Side-chain changes in a nanobody modelled against a Cyclophyllidea peptidylprolyl isomerase

Target sequence: MLLTLAVGLVCVAGLNAEKLKEVEVEILGVPCRKFVQKGDYVHVFYVGRLYESKKQFDSNVGGEPIRITVGGGQVIAGWEEGLVGTCEGERRRLRIPSSMGYGARGYGDLIPPDSDLEFDIEVVRIDKRKEEF

Starting nanobody (VHH): QVQLVESGGGLVQAGGSLRLSCTASGYTLSSSDVAWYRQAPGKERELVAAITSSGSTNYADSVKGRFTISRDNTKNTVSLQMDSLKPEDTAVYYCNAAKWGKYSPVLIEFWGQGTQVTVSS

Predicted structure:
Amino acid sequence: MLLTLAVGLVCVAGLNAEKLKEVEVEILGVPCRKFVQKGDYVHVFYVGRLYESKKQFDSNVGGEPIRITVGGGQVIAGWEEGLVGTCEGERRRLRIPSSMGYGARGYGDLIPPDSDLEFDIEVVRIDKRKEEF
Amino acid sequence: QVQLVESGGGLVQAGGSLRLSCTASGYTLSSSDVAWYRQAPGKERELVAAITSSGSTNYADSVKGRFTISRDNTKNTVSLQMDSLKPEDTAVYYCNAAKWGKYSPVLIEFWGQGTQVTVSS
């Protein structure tokens, strides 16, 4: 199983039009200016599948994103863990052990007991929570 | 306000039986998955039995064949019949109801305050 992003190293700011003196590395991805922290409200699209069979059990793609508060106990534990640090606009695949999903009980008739899960998520918007002192 | 109230706990000798009941107020159990969990002193809370809104059941291996979960939607009640009780079944038993909403990652669940079951040898 793989892997892994290769991320290039530091961009050197501001070279003039003269001949290059050193290797310049520019990361051509979208900069992560805004990332999920506990307490944030996030807008998320997802596709959920049983990990072993890959059978899709749920999705909100094609509708409205869900809005949830991260760290407030509103979602399964695997989502709480997997959302922290996600950049606005980033897609992630979460592989969630059953103990951080629906556990031994399962989820109605949709997800059997002791099912590991796989979610593709996209955080389309992050509303930062106000700080309190 | 939603409340789940457990009843039927108590002291019983090994080999005996108890019937626990969980009744909801402010909430309709017929649309929910309902489960019984138990927690013995010094141990993690564990699933004992569950029943889905469609009637499918699931049991922990340690209680299969001895415990039966059932639903009575006319009384808004879920029961756990516990037969052939063992000292190892001694614990606080909790009722849990989970409502499955439009979005699967979202948790909507409620807990009762628990009822003590003590099985003496």
């Amino acid at each position: 199983m793989l892997l892994t992003l290769a991320v290039g190293l530091v961009c050197v700011a501001g070279l003039n039009a003269e001949k290059l003196k050193e290797v310049e590395v520019e990361i051509l991805g979208v900069p992560c200016r805004k990332f999920v922290q506990k307490g944030d409200y996030v807008h998320v699209f997802y596709v959920g599948r049983l990990y072993e069979s890959k059978k899709q059990f749920d999705s909100n793609v094609g509708g409205e994103p869900i809005r949830i508060t991260v760290g407030g106990g509103q979602v399964i534990a695997g989502w709480e863990e997997g959302l922290v640090g996600t950049c606005e606009g980033e897609r992630r695949r979460l592989r969630i052990p059953s103990s951080m999903g629906y556990g031994a009980r399962g989820y109605g008739d949709l997800i059997p007991p002791d099912s590991d899960l796989e979610f593709d998520i996209e955080v389309v918007r992050i509303d930062k929570r106000k700080e309190e002192f | 306000q939603v409340q789940l109230v457990e009843s039927g706990g108590g002291l019983v000798q090994a080999g005996g039986s108890l019937r626990l009941s969980c009744t909801a107020s402010g909430y309709t159990l017929s649309s929910s998955d309902v489960a019984w969990y138990r927690q013995a002193p010094g141990k993690e809370r564990e699933l004992v039995a569950a029943i889905t809104s469609s009637g499918s059941t699931n049991y922990a291996d340690s209680v299969k064949g001895r415990f039966t979960i059932s639903r009575d939607n006319t009384k808004n009640t879920v029961s756990l019949q516990m037969d052939s009780l063992k000292p190892e079944d001694t614990a606080v038993y909790y009722c849990n109801a989970a409502k499955w909403g439009k979005y699967s990652p979202v948790l909507i669940e409620f807990w009762g305050q628990g009822t003590q079951v003590t099985v003496s040898s």

The site comprised target strands bearing Tyr46, Phe57, Asp58, Ile66 and Phe119, helical Trp79, and loops spanning Gly73–Ile76 and Gly101–Pro113. The binder's CDR3 reached among the aromatic residues, while CDR1 and CDR2 met the longer loop. Both chains are numbered sequentially, without an antibody scheme. All structures and effects on binding were computed, not measured. Each mutant was made from and compared with the incumbent, the best design so far.

(1) T52S, S54R and G101S changed the starting binder. In CDR2, Thr52 had rested on target Gly108 and, like Ser54, hydrogen-bonded to Asp109; Gly101 in CDR3 had grazed target Tyr107. Predicted affinity was far lower, and no reliable complex emerged. Arginine can pair with aspartate, but may have been too long here.

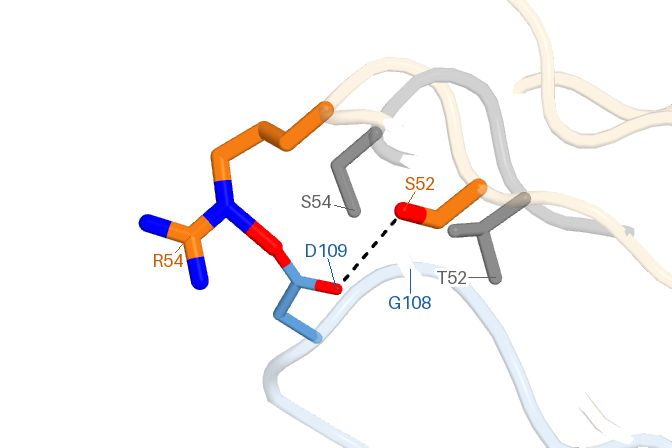
T52S and S54R beside target Gly108 and Asp109, with old side chains gray, new ones orange and target residues blue. The close-ups each come from a single predicted structure, whose polar contacts are dashed; the text counts only contacts that most of the models share.

(2) S56N, Y103L and V106L altered CDR2 and CDR3. Binder Ser56 had hydrogen-bonded to target Asp109, Tyr103 had lain against Tyr46, Asn60 and Ile66, and Val106 had brushed Gln74 and Val75. The combination was predicted to be severely damaging. The binder could not be placed with confidence, leaving the cause unresolved.

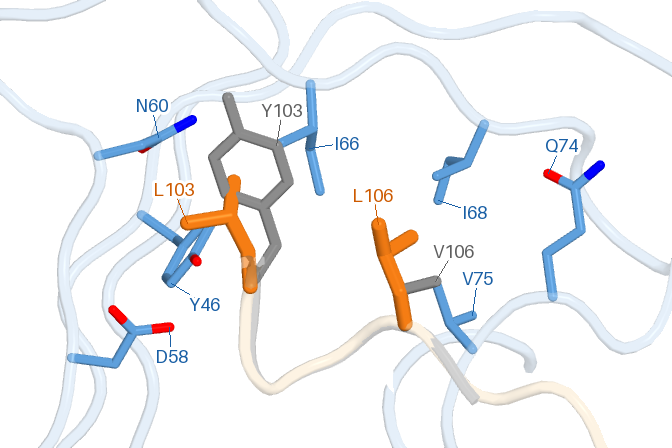
Y103L and V106L near target Tyr46, Ile66, Gln74 and Val75.

(3) N58W and S104H introduced rings. In CDR2, Asn58 had hydrogen-bonded to the backbone of target Ala104 and touched Pro113. In CDR3, Ser104 had contacted target Phe57 and Tyr107 and hydrogen-bonded to Asp58 and Tyr102. The pair was predicted to diminish binding greatly. No dependable model resulted; either ring may have been hard to accommodate.

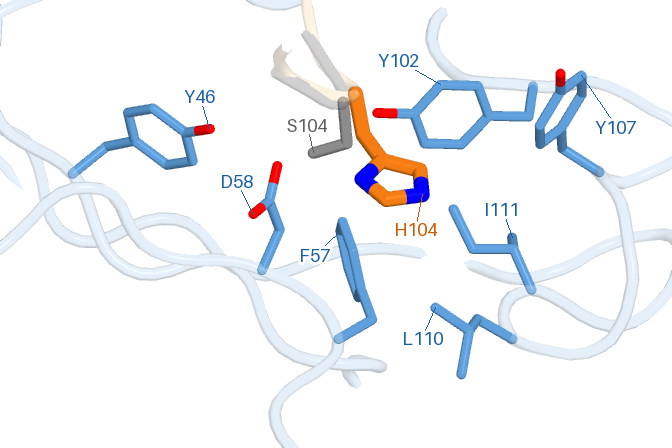
S104H among target Phe57, Asp58, Tyr102 and Tyr107.

(4) N58H and S104I replaced the same binder residues, the asparagine by target Ala104 and the serine by Asp58. Predicted affinity was lower, and the binder's placement was uncertain. Isoleucine lacks serine's hydroxyl, but neither change could be blamed individually.

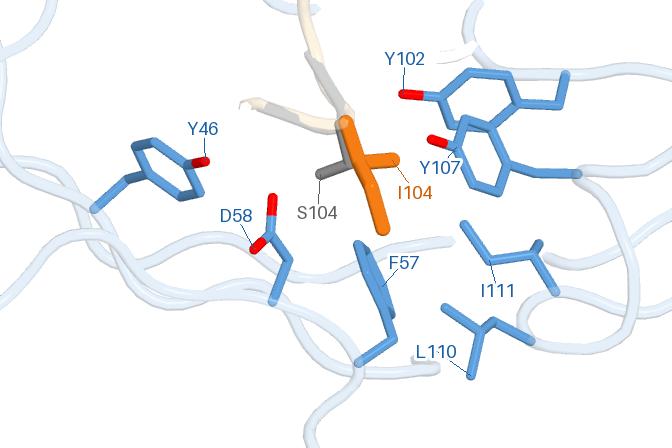
S104I with target Phe57, Asp58, Tyr102 and Ile111.

(5) W100L and Y103G removed two aromatics from CDR3. Trp100 had covered target Tyr107 and Gly108, and Tyr103 had met Tyr46, Asn60 and Ile66. Together they were predicted to boost binding greatly, and the mutant became the incumbent. Leu100 lay against target Tyr107 and hydrogen-bonded to it through its backbone, while Gly103 only skimmed Tyr46 and Asp58. Binder Asp33 gained contact with Tyr107 and a backbone hydrogen bond to Arg105, although Ser54 lost its bond to Asp109. Less bulk and glycine's flexibility may have let CDR3 settle better.

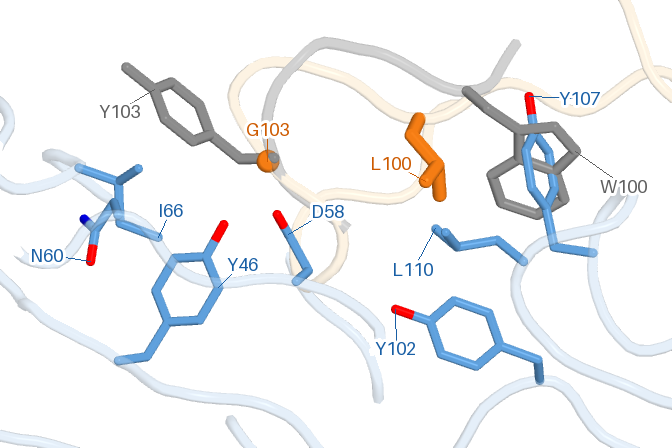
Y103G and W100L near target Tyr46, Asn60, Ile66 and Tyr107.

(6) A98L, S104I and V106F added hydrophobic bulk to CDR3. Ala98 had scarcely reached target Arg105 and Tyr107, Ser104 had met Phe57 and bonded to Asp58 and Tyr102, and Val106 had grazed Ile68, Gln74 and Val75. Predicted affinity was higher, and all three were carried forward. Leu98 pressed against target Arg105 and Tyr107. Ile104 contacted Phe57, Asp58, Tyr102, Tyr107, Leu110, Ile111 and Phe119, with backbone hydrogen bonds to Tyr46 and Asp58. Phe106 covered Ile66, Ile68, Gln74 and Val75, its backbone bonding to Tyr102. Binder Ser54 regained its bond to target Asp109 and Glu109 its salt bridge with Arg105, while Asp33 lost contact with Tyr107. Fuller burial of nonpolar surface probably helped. S104I had fared differently in mutant 4, so its surroundings apparently mattered.

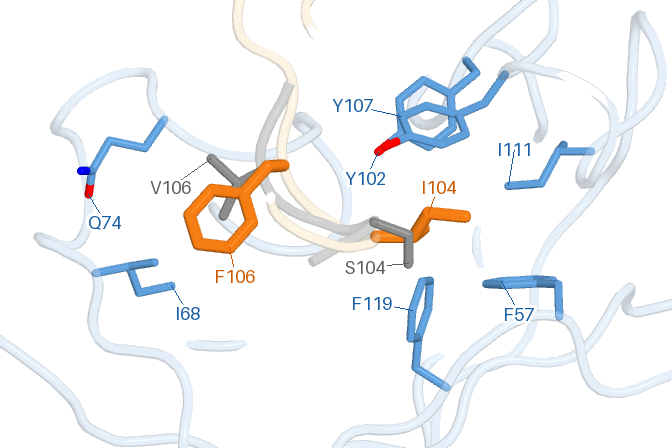
S104I and V106F among target Phe57, Ile68, Tyr102, Ile111 and Phe119.

(7) L98A and F106L shrank binder Leu98, which had leaned on target Arg105 and Tyr107, and Phe106, which had covered Ile66, Ile68, Gln74 and Val75. Predicted affinity fell sharply, with no trustworthy complex. As Ile104 was retained, it evidently could not sustain the modelled interface without support from one or both larger residues.

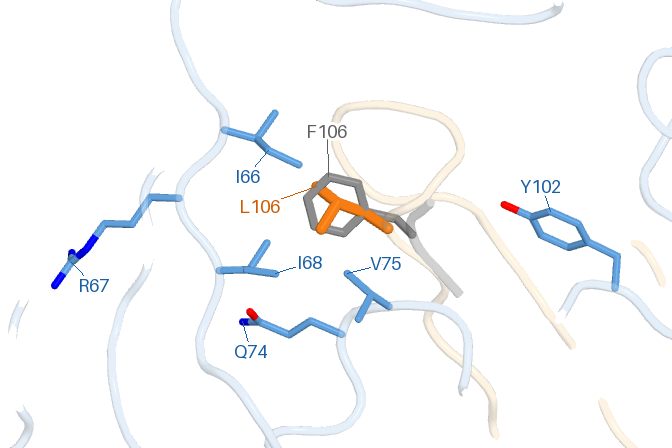
F106L beside target Ile66, Ile68, Gln74 and Val75.

(8) D33Y, G103Y and I104M altered CDR1 and CDR3. Asp33 had hydrogen-bonded to target Arg105 and the Gly108 backbone, Gly103 had skimmed Tyr46, Asp58 and Tyr107, and Ile104 had occupied the pocket lined by Phe57, Tyr102 and Phe119. These changes were predicted to be highly damaging. The binding mode was unresolved; the tyrosines may have crowded the interface, or flexible methionine may have fitted less snugly.

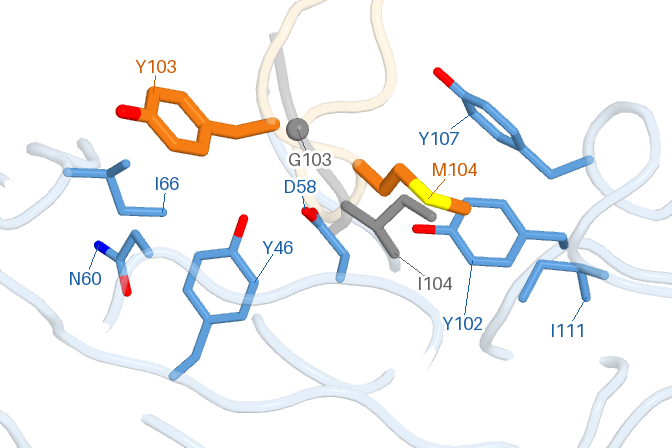
I104M and G103Y near target Tyr46, Asp58, Tyr102 and Ile111.

(9) D33S and S54D moved a negative charge from CDR1 to CDR2. Asp33 had bonded to target Arg105 and Gly108, and Ser54 to Asp109. The pair was predicted to diminish binding severely and yielded no credible arrangement. Binder Asp54 would plausibly repel target Asp109, and Ser33 might fall short of Gly108.

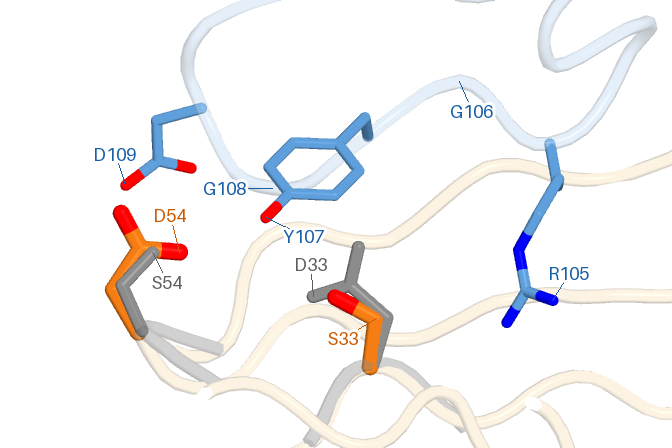
D33S and S54D laid onto the earlier design's pose, near target Arg105, Gly108 and Asp109.

(10) L100F, I104L and P105L reshaped CDR3. Leu100 had rested on target Tyr107, and Ile104 had filled the pocket. Pro105 had contacted Tyr46, Ile66 and Trp79, with backbone hydrogen bonds to Ile76 and Tyr102. Predicted affinity was much lower, and the complex could not be modelled reliably. All three residues stayed hydrophobic, suggesting that shape mattered, perhaps especially proline's rigid ring.

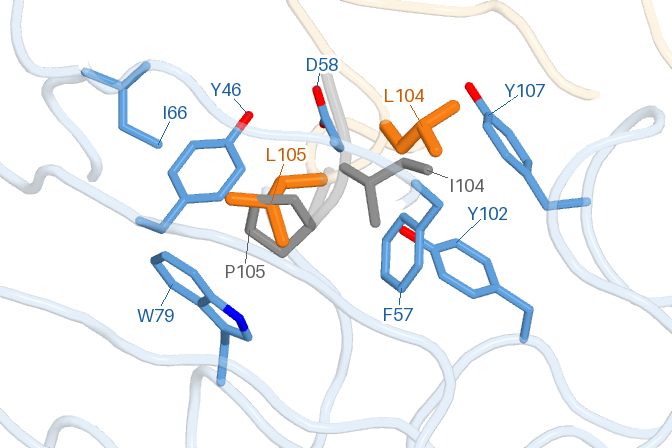
I104L and P105L among target Tyr46, Phe57, Ile66 and Trp79.

(11) D33Q and L100M replaced binder Asp33, bonded to target Arg105 and Gly108, and Leu100, which lay on Tyr107. Both together were predicted to be tolerated, with essentially no change, and the incumbent stayed. Gln33 touched Arg105 and hydrogen-bonded to its backbone and that of Gly108, while Met100 kept the Tyr107 contact. Position 33 thus seemed to need no charge.

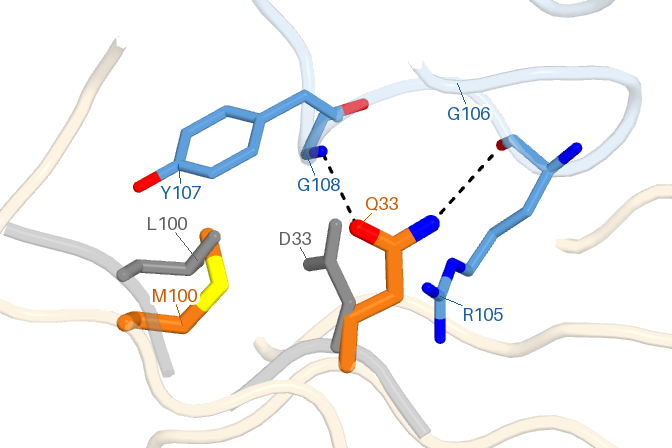
D33Q and L100M beside target Arg105, Tyr107 and Gly108.

(12) N96R and I108V changed the flanks of CDR3, where Asn96 had hydrogen-bonded to target Arg105 and Ile108 had grazed Gln74. A large loss of binding was predicted, without a well-defined complex. A bulky positive residue facing Arg105 was the likelier cause, although it was not tested alone.

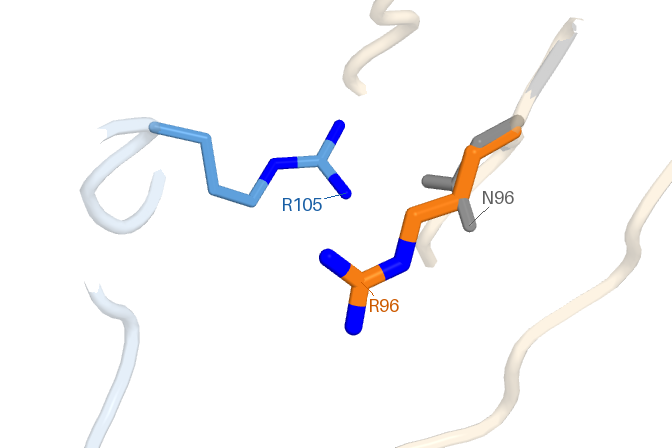
N96R laid onto the earlier design's pose, beside target Arg105.

(13) N96S and L107K also altered CDR3. Asn96 had bonded to target Arg105, while Leu107 had contacted Ile76 and Tyr102 and shared a backbone hydrogen bond with Gln74. The pair was predicted to be advantageous and was carried forward. Ser96 bonded to Arg105 through both side chain and backbone, and binder framework Tyr37 now touched that arginine. Lys107 kept leucine's contacts and added a hydrogen bond to the target Gly101 backbone. Serine may have made room for Arg105, while lysine combined a nonpolar stem with a hydrogen-bonding tip.

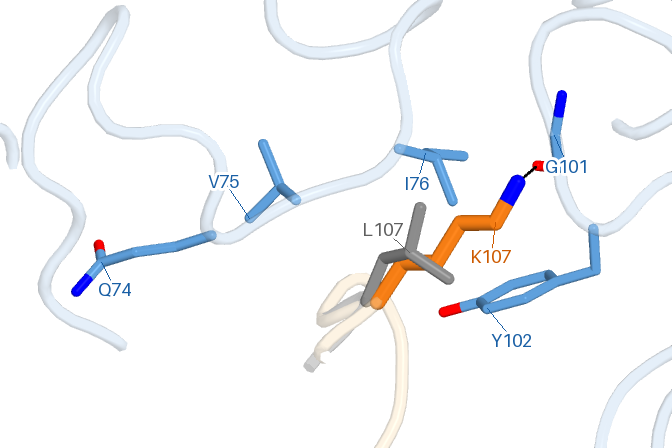
L107K with target Gln74, Ile76, Gly101 and Tyr102.

(14) S56T and N58H modified CDR2. Ser56 now only brushed target Asp109, and Asn58 had bonded to the Ala104 backbone and touched Pro113. Predicted affinity was about the same, so neither change was kept. Thr56 remained marginal, and His58 retained Pro113 but lost the Ala104 bond, which therefore appeared dispensable in this background.

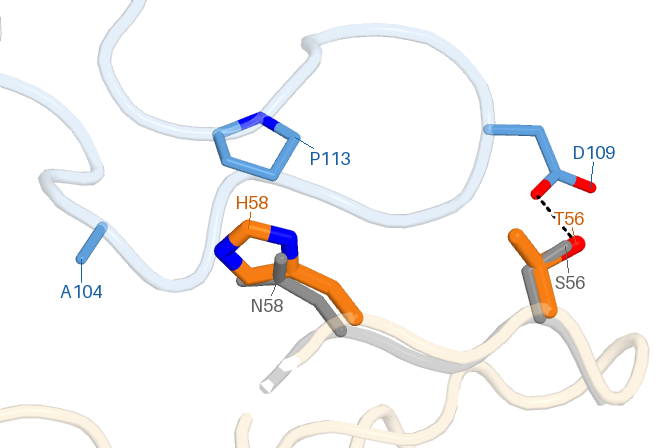
N58H and S56T near target Ala104, Asp109 and Pro113.

(15) S53T and S56T added methyl groups to CDR2, where Ser53 had no persistent target contact and Ser56 skimmed target Asp109. The changes were predicted to be neutral, and the incumbent remained. Thr53 still made no lasting contact, while Thr56 hydrogen-bonded to Asp109. Such a peripheral bond may have offered little over one to water.

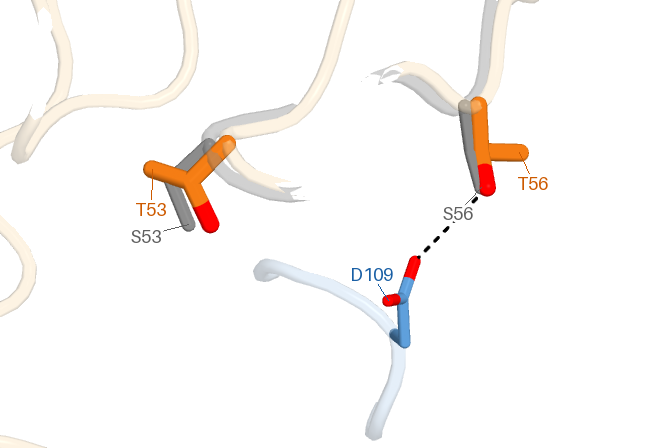
S56T and S53T with target Asp109.

The best design overall was mutant 13, carrying N96S, A98L, W100L, Y103G, S104I, V106F and L107K. Its interface was modelled with confidence, and its predicted affinity was far higher than at the start.

Final nanobody: QVQLVESGGGLVQAGGSLRLSCTASGYTLSSSDVAWYRQAPGKERELVAAITSSGSTNYADSVKGRFTISRDNTKNTVSLQMDSLKPEDTAVYYCSALKLGKGIPFKIEFWGQGTQVTVSS

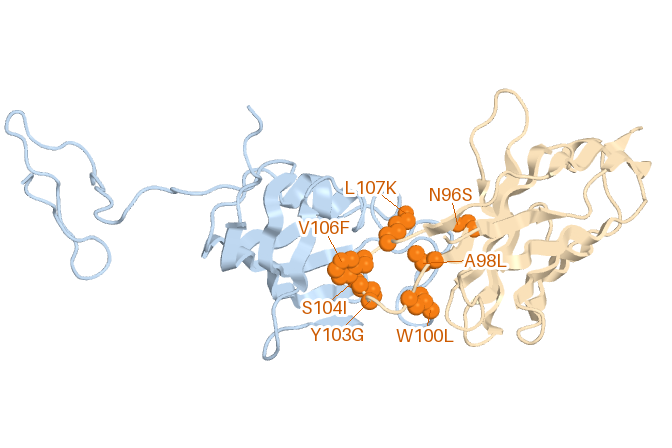
The final complex, with the target pale blue, the binder pale orange and side chains differing from the start as orange spheres.

For this target, the predictions favored a CDR3 that fitted the hydrophobic pocket closely. Binder Ile104 sat among target Phe57, Tyr102, Ile111 and Phe119, Pro105 against Tyr46 and Trp79, and Phe106 over Ile68 and Val75, beside a flexible Gly103. Lys107 reached target Gly101, and backbone hydrogen bonds to Gln74, Ile76 and Tyr102 anchored this stretch. Around target Arg105 and Tyr107, the models favored a small polar residue at binder position 96, leucine at 98, leucine or methionine at 100, and Glu109 as a salt-bridge partner. Aspartate or glutamine suited position 33, and small hydroxyl residues suited the CDR2 edge facing target Asp109.

The predictions argued against charge at binder position 54, arginine at 96, large aromatics at 100 and 103, leucine at 106 and loss of Pro105. Because every mutant combined changes, these preferences remained inferences about individual positions.